Q: A methionine sits among charged and polar neighbours on a helix of the target, dihydrofolate reductase from Clostridiales bacterium. How does an 84-residue minibinder meet it, starting from these sequences?

Target: MMKAIAAVNSKGYIGKGGDLMYSIREDMKYFASVTRGKTLVMGRKTLLSLPGGKGLKGRTNILLSRTITPEEAKDREVLPVRDVQGLFDLLASRSIPQEEVFVIGGGEIYSLLLPYCDTLYITRVFSDETGEVRFPDIPDDFTLTEGEMQYAGELAFRFDTYAKNR

Starting binder: NREKRRIFEEMLREIDRALRALGLTSSMSEEELLKRVKNQVYLYYAKYSPDIIEANFTEEEIDALLDELIEINLAIVRERVRRQ

In silico complex, binder last:
Amino acid sequence: MMKAIAAVNSKGYIGKGGDLMYSIREDMKYFASVTRGKTLVMGRKTLLSLPGGKGLKGRTNILLSRTITPEEAKDREVLPVRDVQGLFDLLASRSIPQEEVFVIGGGEIYSLLLPYCDTLYITRVFSDETGEVRFPDIPDDFTLTEGEMQYAGELAFRFDTYAKNR
Amino acid sequence: NREKRRIFEEMLREIDRALRALGLTSSMSEEELLKRVKNQVYLYYAKYSPDIIEANFTEEEIDALLDELIEINLAIVRERVRRQ
């Protein structure tokens, strides 16, 4: 099964105004480390928020979108798939293990792919700010392992892991 | 060292271009401007990190690089919005 990675605040928000809600250096280092050499699956809004609107170097980048052309996908350095079946067909054809795949957003993509994930890397940000985009509710068949409390200035955060029950 | 300078200057140019595209305004607080600058610096770190930055910079040098990119770009953004 696949994995997901997100930063989620106390109210379940992941984004506001088309941008990240929090600028935590340690979280970006964590993201870069966890995803090194891995496969990323994202929606169009997430792709456009990346540097230059392109896939991240050193990873295999998959765009789940019904609207992207092959020419745009090439220019943006992503592999396009149109739906969930297309995603799994691509992974199989390229011999990409599902455990090396990280869903990185946005909210619609998390909701669509969460049923296919067995591990959620959740940076829990302890802030009550209201955003615009939520992470989907995490099912009861996941077990939470809490990380150690850390601080970026006065902002408390924690690297949590949710693992699906056997 | 020459490669470090090349990487730094490339990142500085790319981050400046990204920040200009965001449409930042003088009505934004200093705190809001800093957040936007940090977001772009950290996104570009993630872009380069596995292949380029880690091959050329120590862990301590990475923190110094990020601090310098934030400081310079924040100063540029502050001046740009002040002149609006």
């Amino acid at each position: 099964m696949m994995k997901a990675i997100a930063a989620v605040n106390s109210k379940g928000y992941i984004g506001k105004g088309g941008d990240l809600m929090y600028s935590i250096r340690e979280d970006m280092k964590y993201f870069a480390s966890v995803t090194r050499g891995k496969t990323l699956v994202m929606g169009r809004k997430t792709l456009l928020s990346l540097p230059g609107g392109k896939g991240l170097k050193g990873r295999t980048n998959i765009l789940l979108s019904r609207t992207i052309t092959p020419e745009e996908a090439k220019d943006r350095e992503v592999l396009p798939v149109r739906d969930v079946q297309g995603l799994f067909d691509l992974l199989a054809s390229r011999s990409i293990p599902q455990e090396e795949v990280f869903v990185i957003g946005g909210g619609e993509i998390y909701s669509l792919l969460l049923p296919y994930c067995d591990t959620l890397y959740i940076t829990r940000v302890f802030s009550d700010e209201t955003g615009e985009v939520r992470f989907p509710d995490i099912p009861d068949d996941f077990t939470l392992t809490e990380g150690e409390m850390q601080y970026a200035g006065e902002l408390a955060f924690r690297f949590d892991t949710y693992a699906k029950n056997r | 060292n020459r490669e470090k300078r090349r990487i730094f200057e490339e990142m500085l140019r790319e981050i400046d271009r990204a920040l200009r595209a965001l449409g930042l305004t003088s009505s934004m607080s200093e705190e809001e401007l800093l957040k936007r600058v940090k977001n772009q610096v950290y996104l570009y770190y993630a872009k380069y990190s596995p292949d380029i930055i880690e091959a050329n910079f120590t862990e301590e040098e990475i923190d110094a690089l990020l601090d310098e990119l934030i400081e310079i770009n924040l100063a540029i953004v502050r001046e740009r919005v002040r002149r609006q």

A: All structures and binding effects here are computed, and none is measured. The methionine is the target's M28. The binder's second helix lies across it, between the target's S23 and P51, while the third helix offers acidic side chains to the target's R25 and K29.

Q: The first trial edits the binder's second helix: Y to K at position 42 and A to V at position 46. What do the old residues touch, and what happens?

A: Y42 rests against the target's S23, I24, R25 and M28 and hydrogen-bonds to R25. A46 touches M28 and forms a backbone hydrogen bond with the target's R59. Predicted binding is much weaker, and both edits are dropped. No reliable bound arrangement emerges. Lysine may be a poor substitute for a ring beside positive R25, but this trial cannot separate the edits.

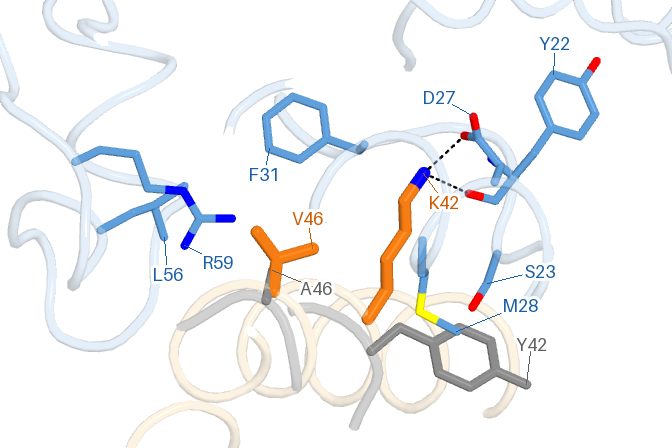
Y to K at position 42 and A to V at position 46 near target S23, M28 and F31, with old side chains gray, new ones orange and target residues blue. The close-ups each come from a single predicted structure, whose polar contacts are dashed; a bond that most other predictions lack is treated as absent in the text.

Q: What about A to V at position 46 with N to D at position 39, also in the second helix?

A: N39 hydrogen-bonds to the target's D19 and S23, and A46 meets M28 and R59. The pair is predicted to be beneficial and gives the best design so far. D39 keeps only the S23 bond, and the hydrogen bonds from binder K35 to S23 and Y42 to R25 disappear. V46 retains alanine's contacts and also reaches the target's F31 and L56. Fuller packing in this hydrophobic patch is a plausible reason, though neither edit is isolated.

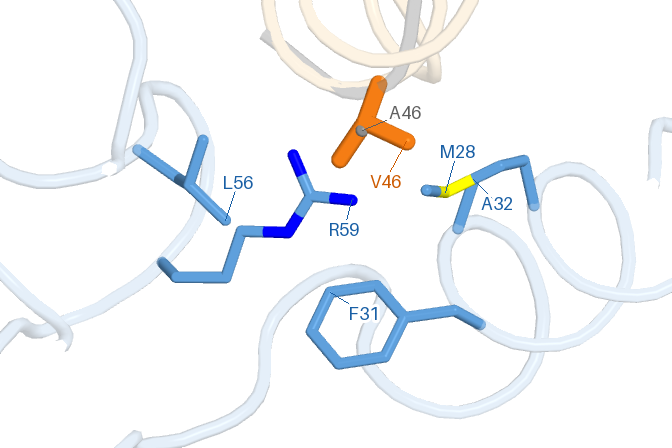
A to V at position 46, with target M28, F31, A32, L56 and R59.

Q: How does K to Q at position 35 fare, earlier in that helix?

A: In the best design so far, K35 hydrogen-bonds to the backbone of target L20. The variant scores below that design and is set aside. Q35 only grazes the target's S23, and binder K38 loses its hold on S23, although Y42 regains its bond to R25. The shorter side chain may fit this loop less well.

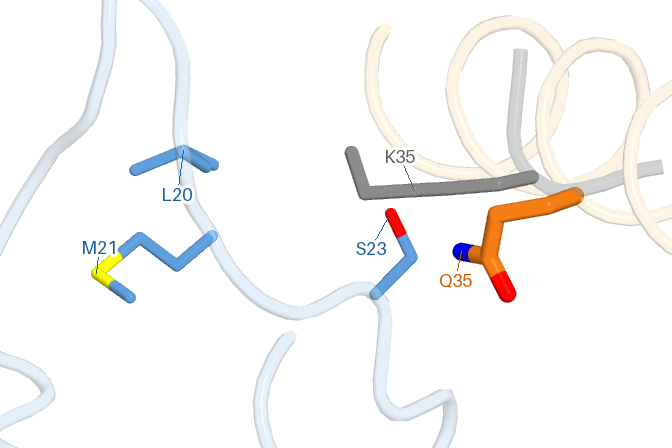
K to Q at position 35, with target L20, M21 and S23.

Q: And K to N at position 35, L to V at position 43 and D to W at position 67?

A: K35 bonds to the L20 backbone, L43 leans on target P51, and D67, in the third helix, forms a salt bridge with target R25. Together the edits are predicted to weaken binding greatly and are rejected. The complex cannot be modelled with confidence. Two shortened side chains and a bulky ring replacing an acid offer several possible causes.

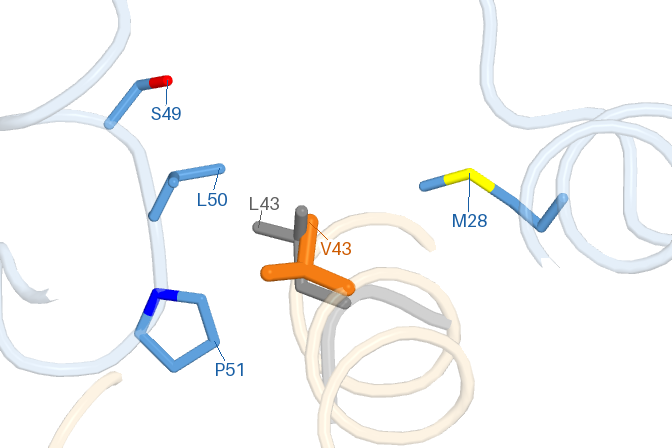
L to V at position 43, with target M28, S49, L50 and P51.

Q: What comes of Y to R at position 42, V to E at position 46 and I to V at position 62?

A: Y42 covers the target from S23 to R25 plus M28, V46 fills the hydrophobic patch, and I62 in the third helix just brushes target K29. This design is far inferior by the score and is discarded. Its placement on the target is uncertain. Putting charges at two packing positions is probably costly.

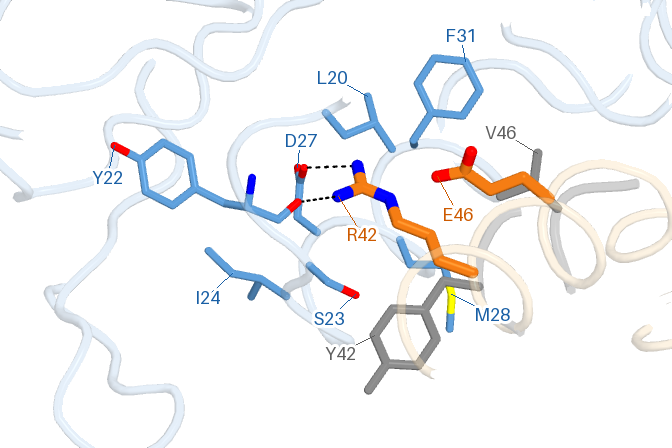
Y to R at position 42 and V to E at position 46, with target residues including S23, I24, M28 and F31.

Q: Take Y to R at position 42 alone.

A: That removes the ring lying over S23, I24, R25 and M28. It is predicted to be strongly deleterious, so Y42 stays. Again no dependable complex appears. As with lysine, a flexible positive chain probably cannot replace the ring's broad surface and may repel the target's R25.

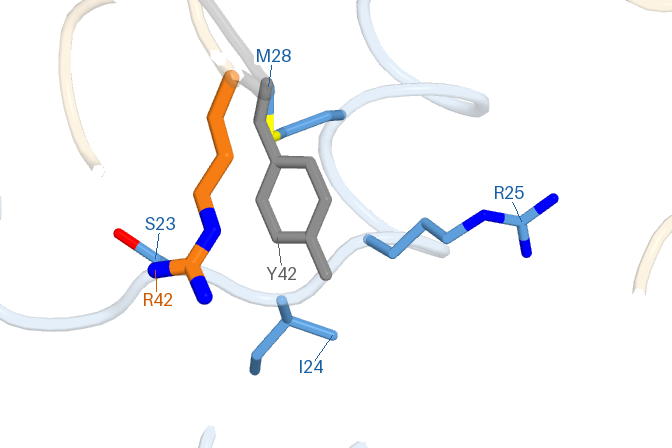
Y to R at position 42, with target S23, I24, R25 and M28.

Q: Next come V to I at position 46, E to G at position 59 and D to L at position 67. What follows?

A: V46 contacts M28, F31, L56 and R59, while the third helix's E59 and D67 form salt bridges with target K29 and R25, respectively. Predicted binding is much weaker, and none is kept. I46 preserves the hydrophobic contacts but loses the backbone bond to R59. G59 and L67 make no lasting contact. Binder K35 gains a backbone bond to S23, and binder P50 leaves the target's R36. The lost charge pairs are likely contributors, though isoleucine's bulk or glycine's flexibility could also matter.

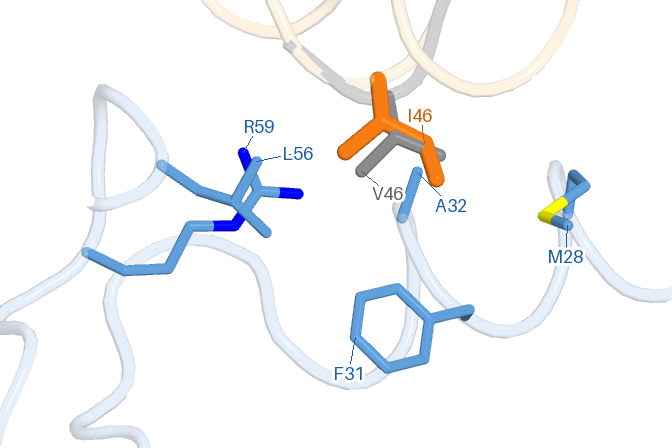
V to I at position 46, with target M28, F31, A32, L56 and R59.

Q: What about S to R at position 26, Y to H at position 44 and R to Q at position 78?

A: The binder's S26, in a loop, and R78, in the third helix, have no stable target contacts; Y44 in the second helix rests on P51. The set is predicted to be neutral and is not adopted. H44 still meets P51, and the other two stay clear. Binder K47 and Y48 gain contact with target K57, and K35 a backbone bond to S23, without evident benefit.

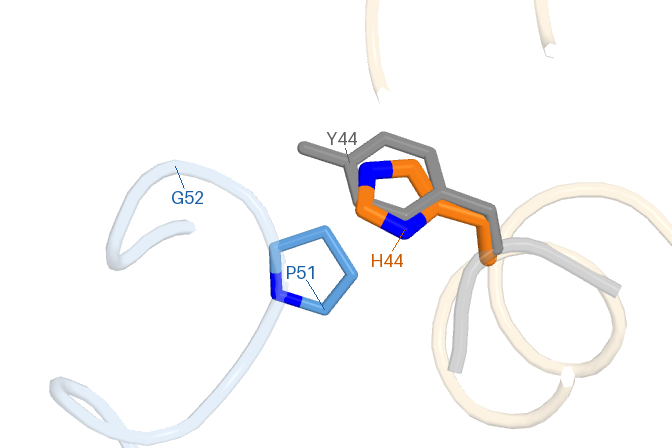
Y to H at position 44, with target P51 and G52.

Q: How about D to E at position 63, in the third helix?

A: D63 forms salt bridges with both R25 and K29 of the target. The edit scores far below the best design so far, so aspartate remains. E63 makes the same bridges, and the contacts do not explain the drop. Perhaps the extra methylene strains the fit.

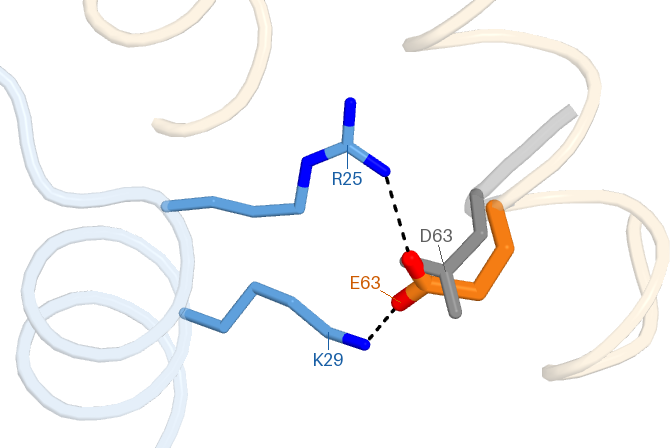
D to E at position 63, with target R25 and K29.

Q: Consider K to A at position 35 with R to K at position 36.

A: K35 bonds to the L20 backbone, and its neighbour, binder R36, forms a salt bridge with target D19. The combination is predicted to weaken binding and is dropped. K36 keeps the bridge, but A35 hardly reaches S23 and binder K38 comes away from it. The shortening at position 35 looks the likelier cause.

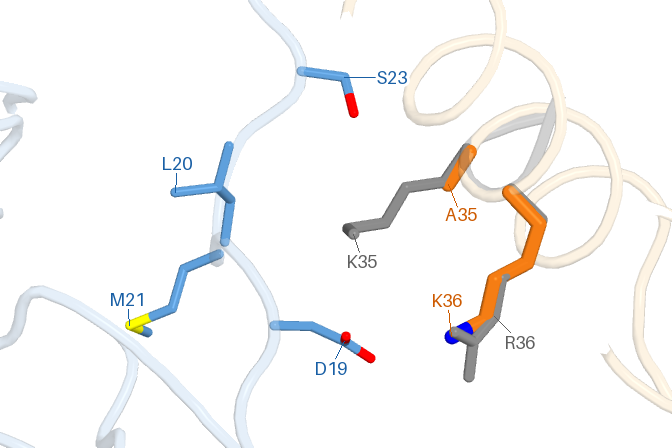
K to A at position 35 and R to K at position 36, with target D19, L20, M21 and S23.

Q: And R to K at position 36 by itself?

A: The arginine pairs with D19. With lysine, predicted binding is stronger, making this the best design so far and implicating alanine in the previous trial. K36 holds the same bridge. Further along, binder D51 gains a salt bridge with target K57, and binder I53 takes over from P50 and E54 against the target's R36. That rearrangement may help, but the local contact explains nothing.

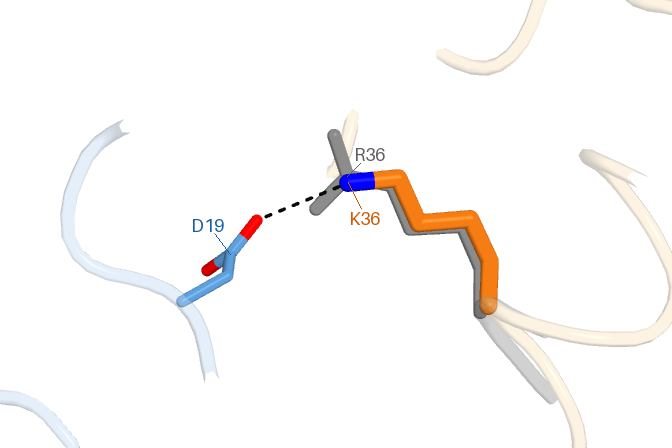
R to K at position 36, with target D19.

Q: What happens with R to P at position 2, R to E at position 17 and N to G at position 56?

A: The binder's R2 and R17, in the first helix, and N56, in a loop, have no persistent target contact. The result is superior by the score and becomes the best design so far. The new residues also stay off the target, while binder K47 gains contact with K57. Any effect is presumably indirect: glycine may ease the turn, or less positive charge may suit this basic site.

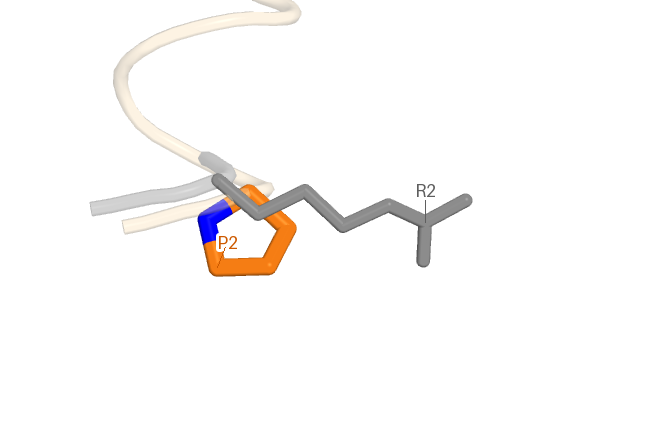
R to P at position 2, with no target residue near enough to draw.

Q: Suppose two residues revert: P to R at position 2 and D to N at position 39.

A: P2 is away from the target, and D39 hydrogen-bonds to S23. Predicted binding is essentially unchanged, so P2 and D39 stay. R2 touches nothing on the target, N39 bonds to S23, and binder K35 shifts its bond from the backbone of L20 to that of M21. The proline seems unnecessary for the previous gain.

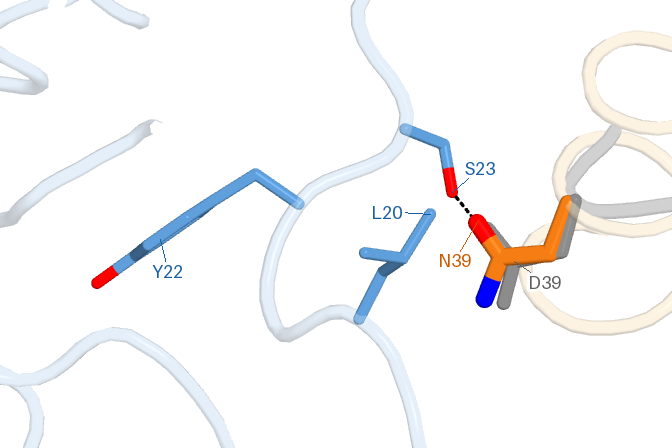
D to N at position 39, with target L20, Y22 and S23.

Q: What of K to M at position 35 with Y to H at position 44?

A: K35 bonds to the L20 backbone and Y44 lies against P51. The pair scores level with the best design so far and is not kept. H44 retains P51, M35 skims the target's M21 and S23, and binder K38 and D39 lose their S23 contacts. Lysine's hydrogen bond thus appears dispensable here. Methionine's long, flexible chain may substitute better than glutamine or alanine, though those are tried in an earlier design.

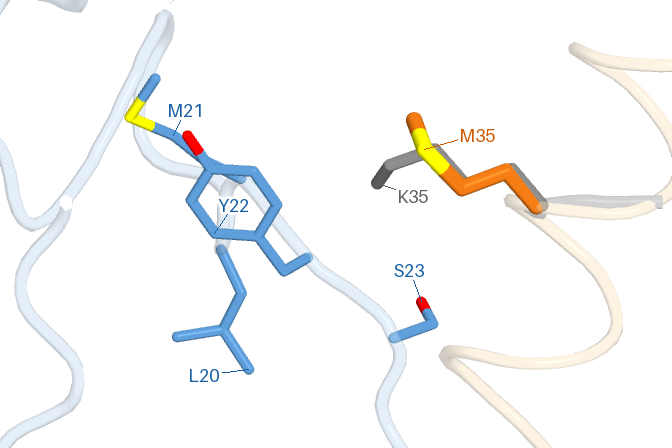
K to M at position 35, with target L20, M21, Y22 and S23.

Q: And D to N at position 39 alone?

A: D39 hydrogen-bonds to S23. The edit is predicted to be neutral, and aspartate is retained. N39 only brushes L20 and S23, and K35 again moves to the M21 backbone. Charge seems unimportant here, which suggests that valine at position 46 supplies the gain in the second trial.

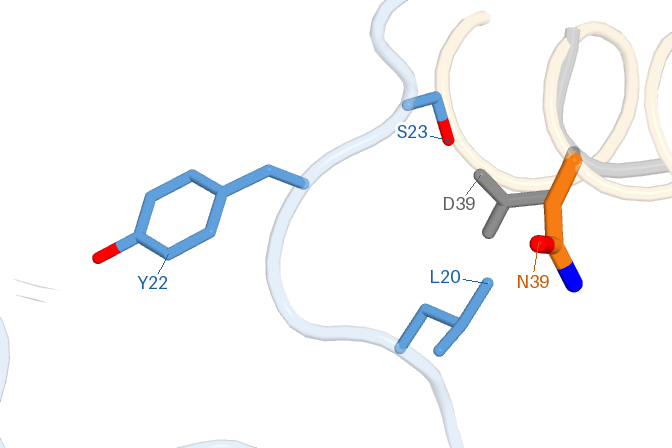
D to N at position 39, with target L20, Y22 and S23.

Q: How does Y to H at position 44 do on its own?

A: Y44 rests on the target's P51. Predicted binding is about the same, and tyrosine stays. H44 keeps the contact, so either flat ring apparently suits the proline.

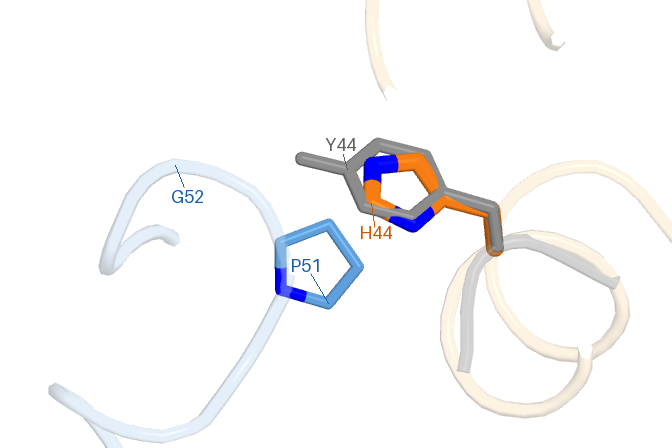
Y to H at position 44, with target P51 and G52.

Q: What about K to H at position 36 and E to D at position 59?

A: The binder's K36 and E59 form salt bridges with D19 and K29, respectively. The variant is comparable by the score and is not carried forward. Both shorter replacements only graze their partners, suggesting that these bridges contribute little in this design.

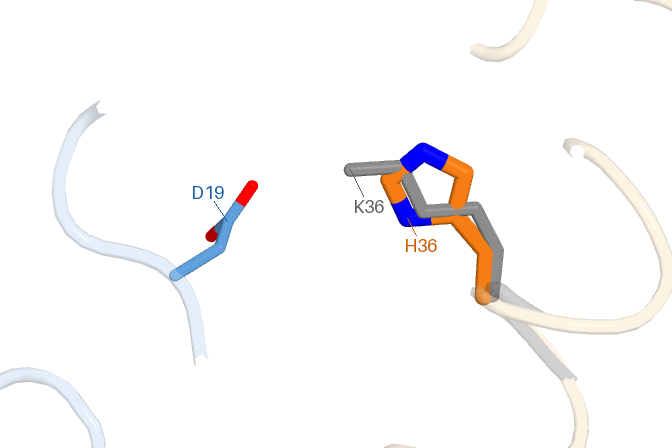
K to H at position 36, with target D19.

Q: And K to R at position 36 with E to R at position 71?

A: K36 pairs with D19, while E71 in the third helix has no regular target contact. These edits are predicted to be neutral and are left out. Binder R36 keeps the bridge and R71 stays clear. Lysine's earlier advantage may depend on the surrounding sequence, or the second edit may mask it.

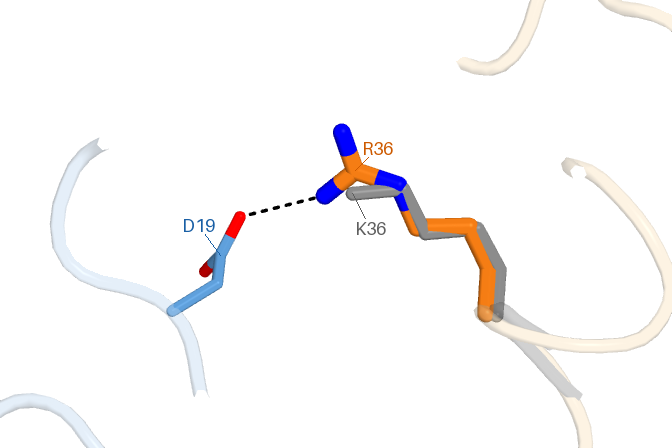
K to R at position 36, with target D19.

Q: Which design comes out best overall?

A: The one from the twelfth trial, which scores far above the start and has a confidently predicted interface. It carries P2, E17, K36, D39, V46 and G56.

Final binder: NPEKRRIFEEMLREIDEALRALGLTSSMSEEELLKKVKDQVYLYYVKYSPDIIEAGFTEEEIDALLDELIEINLAIVRERVRRQ

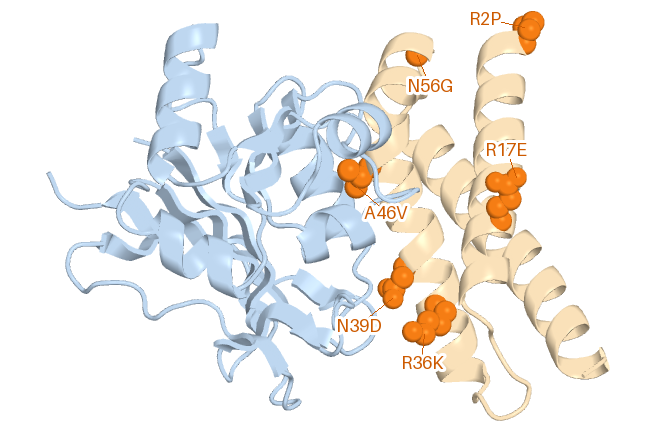
The final complex, with the target pale blue, the binder pale orange and side chains that differ from the start as orange spheres.

Q: What does this target want from a binder?

A: The predictions favor a hydrophobic centre with acids alongside. Binder position 42 suits tyrosine, spread over the target's S23, I24, R25 and M28. Position 46 suits a compact hydrophobic residue, valine, against M28, F31 and L56, with its backbone bonded to R59. Position 63 wants aspartate facing R25 and K29. L43 against M28 and P51 and D67 opposite R25 are worth keeping, though neither is edited alone.

The edges are more forgiving: lysine or methionine at 35, lysine at 36 with some room for alternatives, aspartate or asparagine at 39, tyrosine or histidine at 44, and either acid at 59. The predictions argue against positive charge at 42, glutamate at 63, and glutamine or alanine at 35. Less certainly, since these come only with other edits, they disfavor charge at 46 and removing the acids that face R25 and K29.